# Reading a minibinder interface on a Ciona poly [ADP-ribose] polymerase

A tyrosine sits on a strand of this target, a poly [ADP-ribose] polymerase from Ciona, where a helix and a loop of an 89-residue minibinder both reach it. The structures here are computed, and every shift in binding is a prediction, never a measurement.

Target sequence, possibly a single domain: LERIQNVALYKQFLAQEEKVKNKMARAGVQNPVTRELFHGTSTDVCANIYKDGFDRSHAGKNATAYGKGVYFAVQSSYSHGFTSPGRNGYRTMFLAKVITGEYCQGDSSMITAPTKPGGFKNELYDSVVNDMGNPEMFVVFKDASVYPDYVLTYS

Starting binder: QKKIKFSQLSSKVKKFLRSVLKEVLGYTEEEITDEGIEKIGLTIEEEEVNPNSKFSFDGPFNENVEDENEVYIKRLKVKLVPKGESLNQ

Predicted starting complex, target first:
């Protein structure tokens, strides 16, 4: 189990988090700004993630059913399905801070979150989900929306 | 190699490990309590990765670093195995 400290990446995340927090406050929305979510991946991309974050090169690698973004699960069992064992048989899972903000139903055509109806022009949703009735998967489309806080290597 | 009790970890880290133990590795709710984890023999050891690292594993994020573009890592060695496999072997 590793804790990642990347100050440049964390400052980028905090700036985006503050922006989304203020936007939600103006709209009177009391949803959580940020959630701690799981991301399962292959072991060989792990170093790129804690160096560069979950940038656009990771979009659509694991799934596209709810859009071409980066996928984060509420339950670790969901994320476990996206892992593959490395040469030593170990799998890799992140615990990430994810700016989920205001979200809507995702679909496979999305390359960005859609615009919010009414209100401020060109304002997008912050993330999309698999199921609005029971969100279990969040998809984000911006590099700054995620910070890789911890990584677990397991078998 | 300093041994650490599971109960001494932050609630965030405990929640992460409990989630994987239960949902992925097949442990029960009783087995993933602080007491249950001691009974199953889970060991946690602090390991040096960056000897000059000034941040803690569970503490606040420390922005006072020499190079903000450098990645600093703190590691705990934890053996997680599927239920029914030996932790002592």
């Amino acid at each position: 189990l590793e804790r990642i400290q990347n100050v440049a990446l964390y400052k980028q995340f905090l700036a985006q988090e503050e922006k989304v927090k203020n936007k939600m406050a103006r709209a009177g929305v009391q949803n959580p700004v940020t959630r701690e979510l799981f991301h399962g991946t292959s072991t060989d991309v792990c170093a790129n993630i804690y160096k560069d974050g979950f940038d656009r090169s990771h979009a659509g690698k694991n799934a596209t059913a709810y859009g071409k973004g980066v996928y984060f699960a509420v339950q670790s069992s969901y994320s476990h399905g996206f892992t593959s064992p490395g040469r030593n048989g170990y799998r890799t899972m992140f615990l990430a801070k994810v700016i989920t903000g205001e979200y809507c139903q995702g679909d496979s055509s999305m390359i960005t979150a859609p615009t919010k109806p009414g209100g401020f022009k060109n304002e997008l949703y912050d993330s999309v989900v698999n199921d609005m009735g029971n969100p279990e998967m969040f998809v984000v489309f911006k590099d700054a929306s995620v910070y890789p806080d911890y990584v677990l290597t397991y078998s | 190699q300093k041994k650490i009790k599971f109960s001494q970890l932050s609630s965030k880290v405990k929640k992460f490990l409990r989630s994987v133990l239960k949902e992925v590795l097949g442990y029960t709710e009783e087995e993933i309590t602080d007491e249950g984890i001691e009974k199953i023999g889970l060991t946690i050891e602090e390991e040096e990765v960056n000897p000059n690292s000034k941040f803690s594993f569970d503490g606040p994020f420390n922005e006072n670093v020499e190079d903000e573009n450098e990645v600093y890592i703190k590691r705990l060695k934890v053996k997680l195995v599927p239920k029914g496999e030996s932790l002592n072997q």

That tyrosine is the target's Y150. The binder's first helix covers it and nearby hydrophobic residues, while a binder strand pairs with the target's L1 to Q5. Each candidate mutates the template, the best design so far. Residues are the binder's unless assigned to the target.

## F61Y

Is F61Y predicted to compromise recognition of the target?

Prediction: No, recognition is essentially unaffected. This loop ring still rests on target Q5, V7, Y10 and Y147. Its new hydroxyl hydrogen-bonds to target Y147 and the backbone of target N6 and V7, perhaps only replacing bonds to water. The template stays.

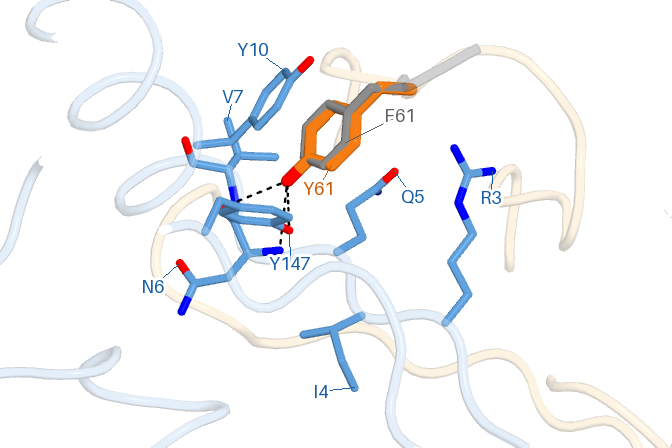
F61Y beside target Q5, V7, Y10 and Y147, with the old side chain gray, the new one orange and target residues blue. Dashes in these pictures mark polar contacts in a single prediction; the description keeps to bonds found in a majority of the models.

## F55L+F57Y+L80F

Would F55L+F57Y+L80F be expected to strengthen the binder's grip?

Prediction: No, it weakens the grip, and is dropped. Among these loop residues, L55 still lies against target R3 and Q5. But Y57 loses the phenylalanine's packing on target L1, E2, R3 and Y150, and F80 leaves target L152. Either loss could be responsible.

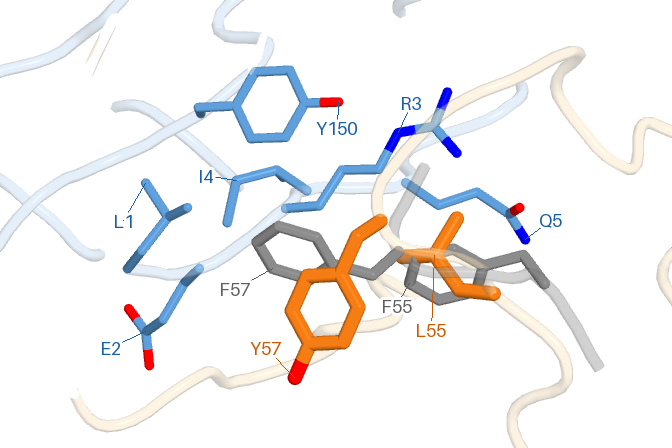
F57Y and F55L near target L1, R3, Q5 and Y150.

## S19P+E23Y+L76I

In the model, does S19P+E23Y+L76I tighten or loosen the complex?

Prediction: It loosens the complex greatly, though no reliable pose emerges. In the template, helix residues S19 and E23 hydrogen-bond to target S76, and strand residue L76 pairs with target L1. Proline may disrupt the helix, but the new contacts are unknown. The template stays.

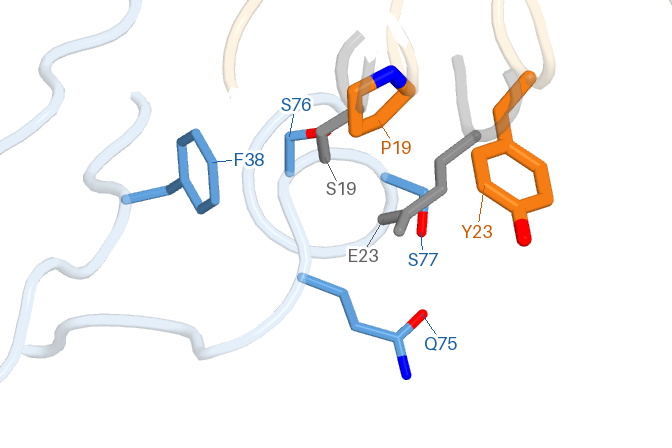
E23Y and S19P with target Q75, S76 and S77.

## I73E

Can the I73E variant out-bind the template in the calculation?

Prediction: No, it falls short and is set aside. I73, on the binder's strand, lies against target E2 and Y50, whereas glutamate finds no lasting contact. It probably forfeits hydrophobic packing while bringing a negative charge toward the target's acidic E2.

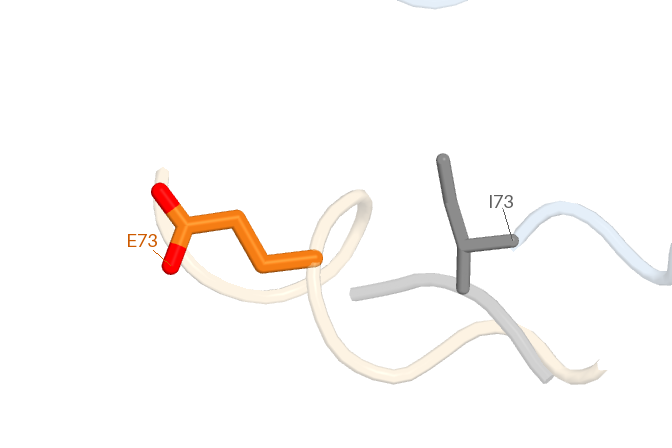
I73E, with the old binder laid onto the new pose and no target residue close enough to draw.

## E63L

What does E63L do to the binder's predicted affinity?

Prediction: Nothing meaningful; affinity holds steady. Glutamate in this loop only grazes the target, while leucine settles on target Y10. Nearby, I73 gains target I4, but F61 leaves target V7 and N62 loses a backbone bond, so the changes may cancel. The template stays.

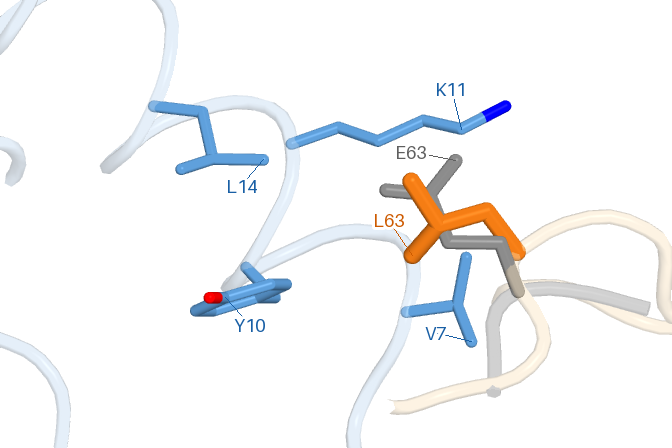
E63L beside target V7, Y10, K11 and L14.

## V13S+V20F+I73L

Would the model prefer V13S+V20F+I73L over the template for engaging the target?

Prediction: No, the template binds better and remains. On the helix, S13 nearly loses target Y150, although F20 adds target Y154 to its contact with target L152. L73 trades target E2 for I4. Weaker cover over the target's Y150 is one possible cost, but no mutation is isolated.

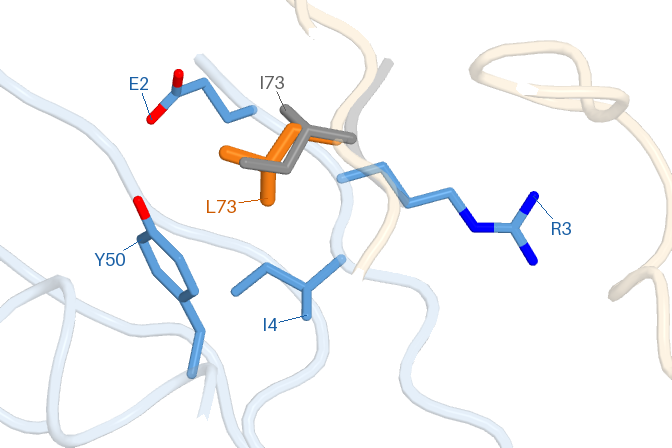
I73L among target E2, R3, I4 and Y50.

## E23Q+S56P+F61I

Does E23Q+S56P+F61I compromise modelled recognition of the target?

Prediction: No, recognition improves, and this becomes the template. Q23 retains the glutamate's contacts and adds hydrogen bonds to target Q75 and S77, plausibly because an amide both donates and accepts. P56 keeps its backbone bond to target R3 and may stiffen the loop. The smaller I61 holds only target Q5 and Y10, while D58 gains bonds to target R3 and Y150. Credit belongs to the set.

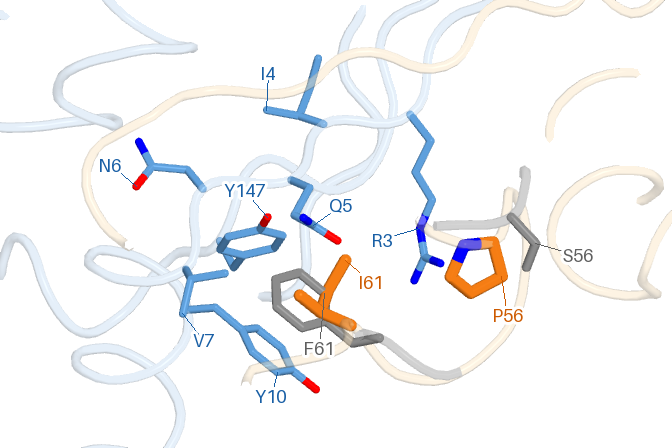
F61I and S56P near target R3, Q5, V7, Y10 and Y147.

## F16L

Would F16L strengthen the computed grip on the target?

Prediction: No, it weakens the grip, so F16 stays. From the helix, its ring fills a hydrophobic patch of target L1, F38, M93, L95, Y150 and L152. Leucine reaches neither M93 nor L152 on the target, which suggests that this patch needs bulk as well as a nonpolar side chain.

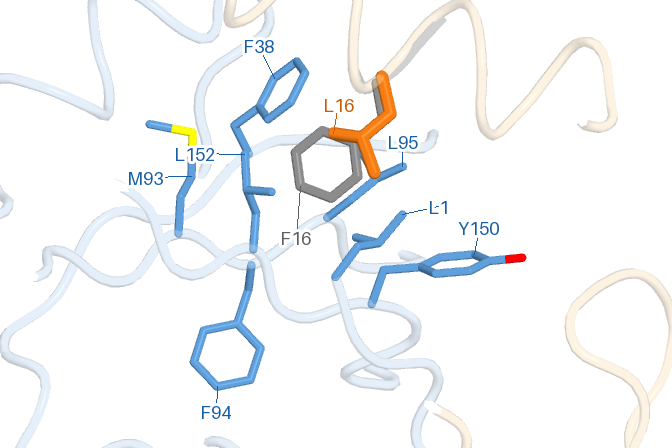
F16L against target L1, F38, M93, L95, Y150 and L152.

## F16N+P56L+E68R

Does F16N+P56L+E68R tighten or loosen the modelled complex?

Prediction: It loosens the complex sharply and is discarded. Small, polar N16 touches only target L95 in the hydrophobic patch. L56 loses the backbone bond to target R3. In the loop, R68 replaces a salt bridge to target K11 with a like-charge encounter. All three could contribute.

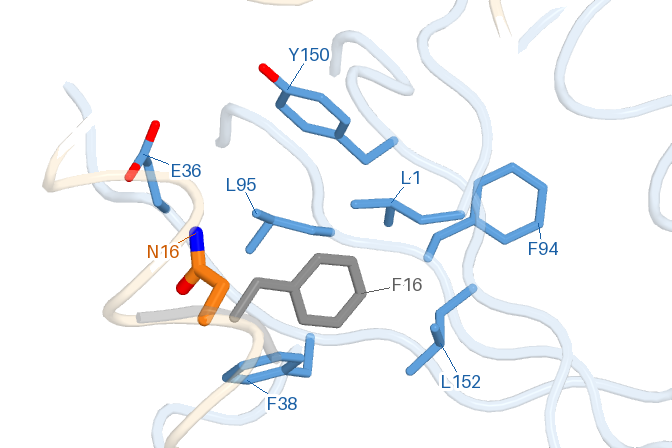
F16N near target F38, L95, Y150 and L152.

## F57I+E63N+I73P

Is the F57I+E63N+I73P variant expected to out-bind the template?

Prediction: No, it falls far short. I57 keeps only a backbone bond to target Y150, and N63 exchanges packing on target Y10 and K11 for a backbone bond to the latter. P73 loses target Y50 and, lacking an amide hydrogen, may distort the pairing strand. The template stays.

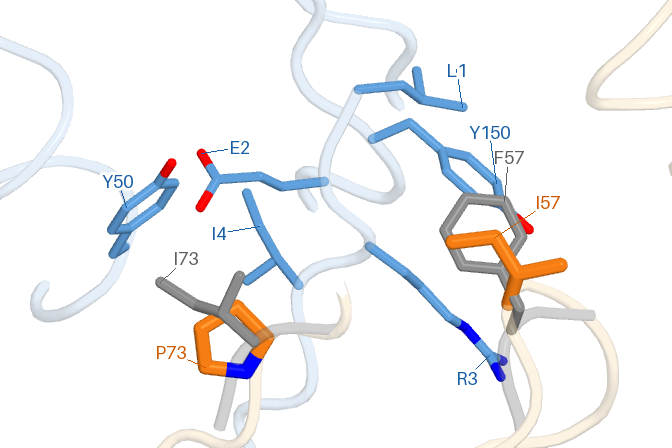
F57I and I73P near target E2, R3, Y50 and Y150.

## F57M

What does F57M do to computed affinity?

Prediction: Nothing meaningful, so the template stays. Methionine still lies against target R3 and Y150 and keeps the backbone bond to the latter. It gives up target L1, which V13 and L76 now pack against. An aromatic ring seems dispensable here.

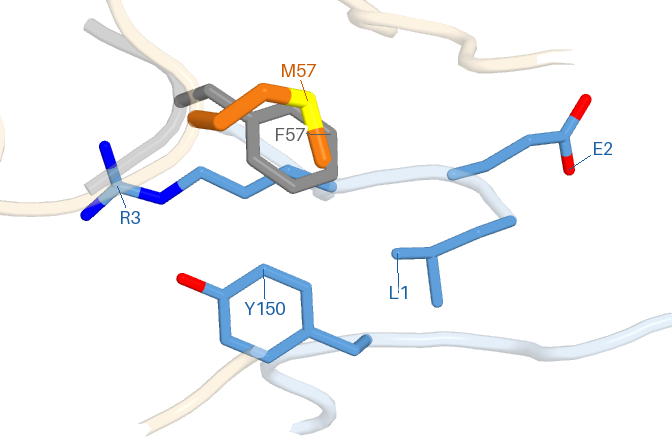
F57M beside target L1, E2, R3 and Y150.

## F57Y+E68Q+L80V

Would F57Y+E68Q+L80V be preferred over the template in the model?

Prediction: No, the template binds far better and is kept. This time Y57 retains its packing and adds a hydrogen bond to the backbone of target L1. However, Q68 reduces the salt bridge with target K11 to a hydrogen bond, and the shorter V80 loses target L152. Those losses are the likelier causes.

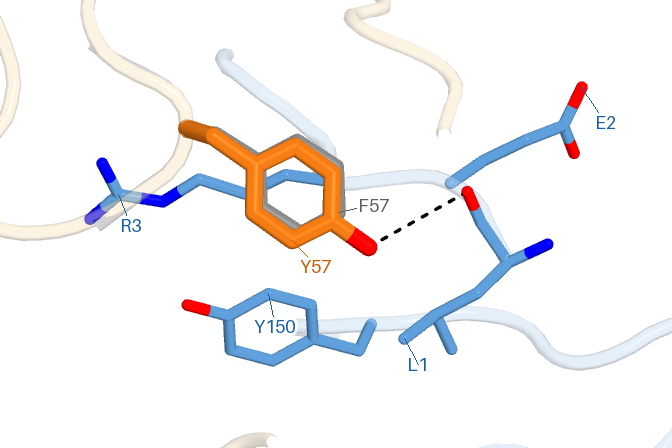
F57Y beside target L1, E2, R3 and Y150.

## V78Q

Is V78Q expected to compromise recognition?

Prediction: No, recognition improves, and Q78 joins the template. Valine in this loop hardly reaches target L1. The longer glutamine lies against it and hydrogen-bonds to the backbone of target L1 and T153, apparently tying two target strands to the binder. V20 also gains target Y154.

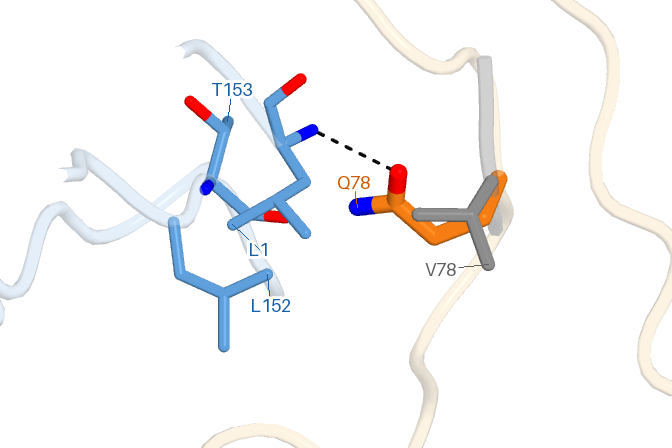
V78Q beside target L1, L152 and T153.

## V20A+E68L+K74A

Would V20A+E68L+K74A strengthen the predicted grip?

Prediction: No, it weakens the grip severely and is dropped. A20 loses the valine's packing on target L152 and Y154. L68 keeps target V7 but loses the salt bridge to target K11 and the backbone bond to target A8. A74 preserves strand pairing with target R3, so suspicion falls mainly on the other two.

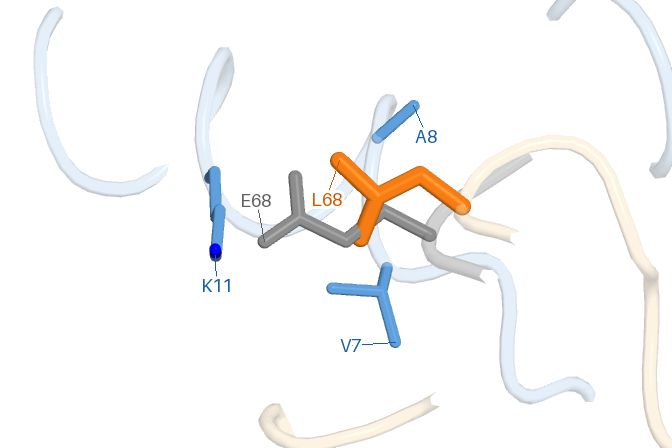
E68L near target V7, A8 and K11.

## F55L+F57M+E63L

In the calculation, does F55L+F57M+E63L tighten or loosen the complex?

Prediction: It tightens the complex and becomes the template. L55 keeps target R3 and Q5, M57 holds target Y150, and L63 rests on target Y10. V13 and L76 again take up target L1. F57M and E63L each tied on earlier templates, and F55L is never tested alone, so the gain may lie in the combination. The contacts do not clearly explain it.

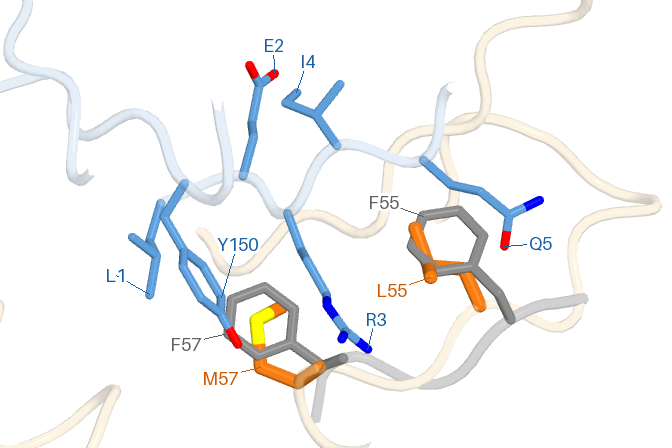
F57M and F55L near target L1, R3, Q5 and Y150.

## K12S+Q23N+L25F

Can K12S+Q23N+L25F out-bind the template in the model?

Prediction: No, it falls far short, and the template stands. Along the helix, S12 loses the lysine's salt bridges to target E36 and D149. N23, one carbon shorter than glutamine, loses the hydrogen bonds to target Q75, S76 and S77. F25 gains target Y154, apparently too little to compensate.

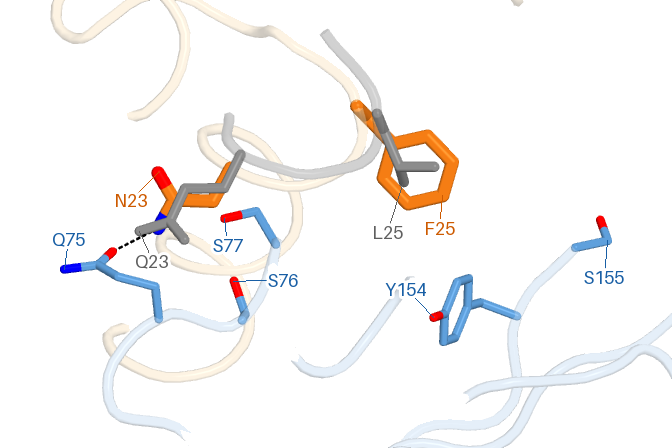
Q23N and L25F near target Q75, S76, S77 and Y154.

## K12E+V20T+L55F

What does K12E+V20T+L55F do to predicted affinity?

Prediction: It lowers affinity steeply, so the template stays. E12 gains a salt bridge to target K97 but faces the acidic target E36 and D149, formerly the lysine's partners. T20 loses target Y154, while F55 makes the same contacts as leucine. Charge reversal is the leading suspect, though it is not isolated.

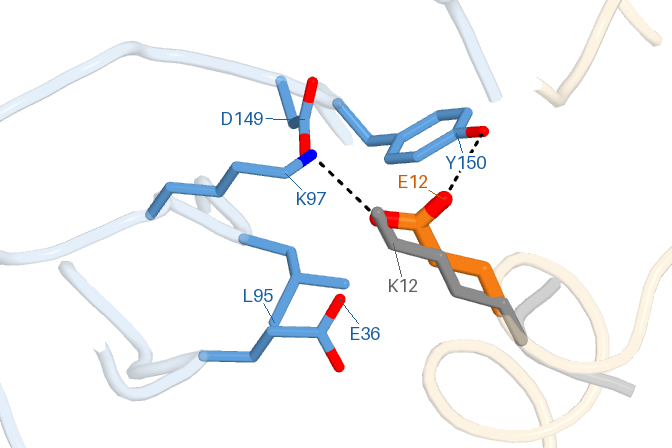
K12E among target E36, K97, D149 and Y150.

## P82L

Would the model prefer the P82L variant for engaging the target?

Prediction: No, the template binds far better and is retained. Proline in this loop rests on target S155. Leucine makes a backbone hydrogen bond there instead, and V20 loses target Y154. Proline may hold the loop in shape, but the contacts alone do not explain so large a drop.

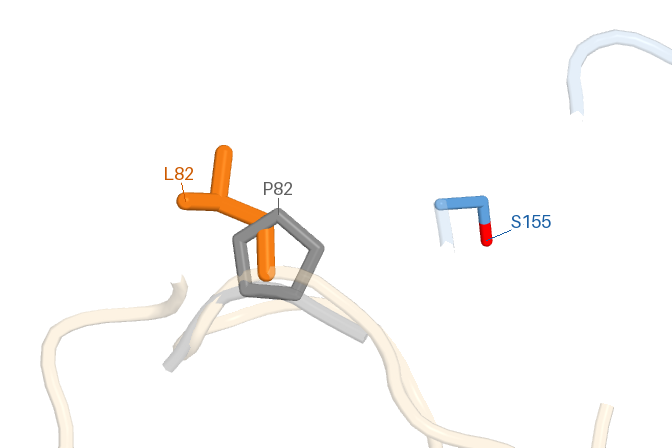
P82L beside target S155.

## What the predictions favor

The best design carries E23Q+F55L+S56P+F57M+F61I+E63L+V78Q. Its modelled interface is confident, and it is predicted to bind far better than the start.

Final binder: QKKIKFSQLSSKVKKFLRSVLKQVLGYTEEEITDEGIEKIGLTIEEEEVNPNSKLPMDGPINLNVEDENEVYIKRLKQKLVPKGESLNQ

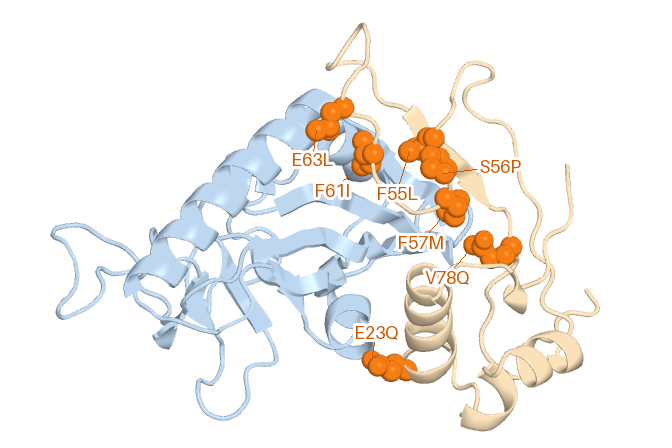
The final complex, with the target pale blue, the binder pale orange and side chains that differ from the start as orange spheres.

Single mutations give the clearest advice. The predictions favor a large hydrophobic ring at binder position 16 for the patch around target Y150, and isoleucine over an acid at 73 against target Y50. They also favor glutamine at 78, reaching the target's backbone, and proline at 82.

Combined mutations suggest the rest. Keep K12 facing target E36 and D149, E68 facing target K11, and a full-length glutamine at 23 for target Q75 to S77. Keep nonpolar V13 over target Y150, with V20 and L80 over target L152 and Y154. The loop does well with nonpolar, nonaromatic side chains at 55, 57, 61 and 63, together with P56.

Avoid shrinking the hydrophobic anchors, removing or reversing the paired charges, and placing proline within the helix or the strand that pairs with target L1 to Q5. An added hydrogen bond alone is no assurance of better predicted binding.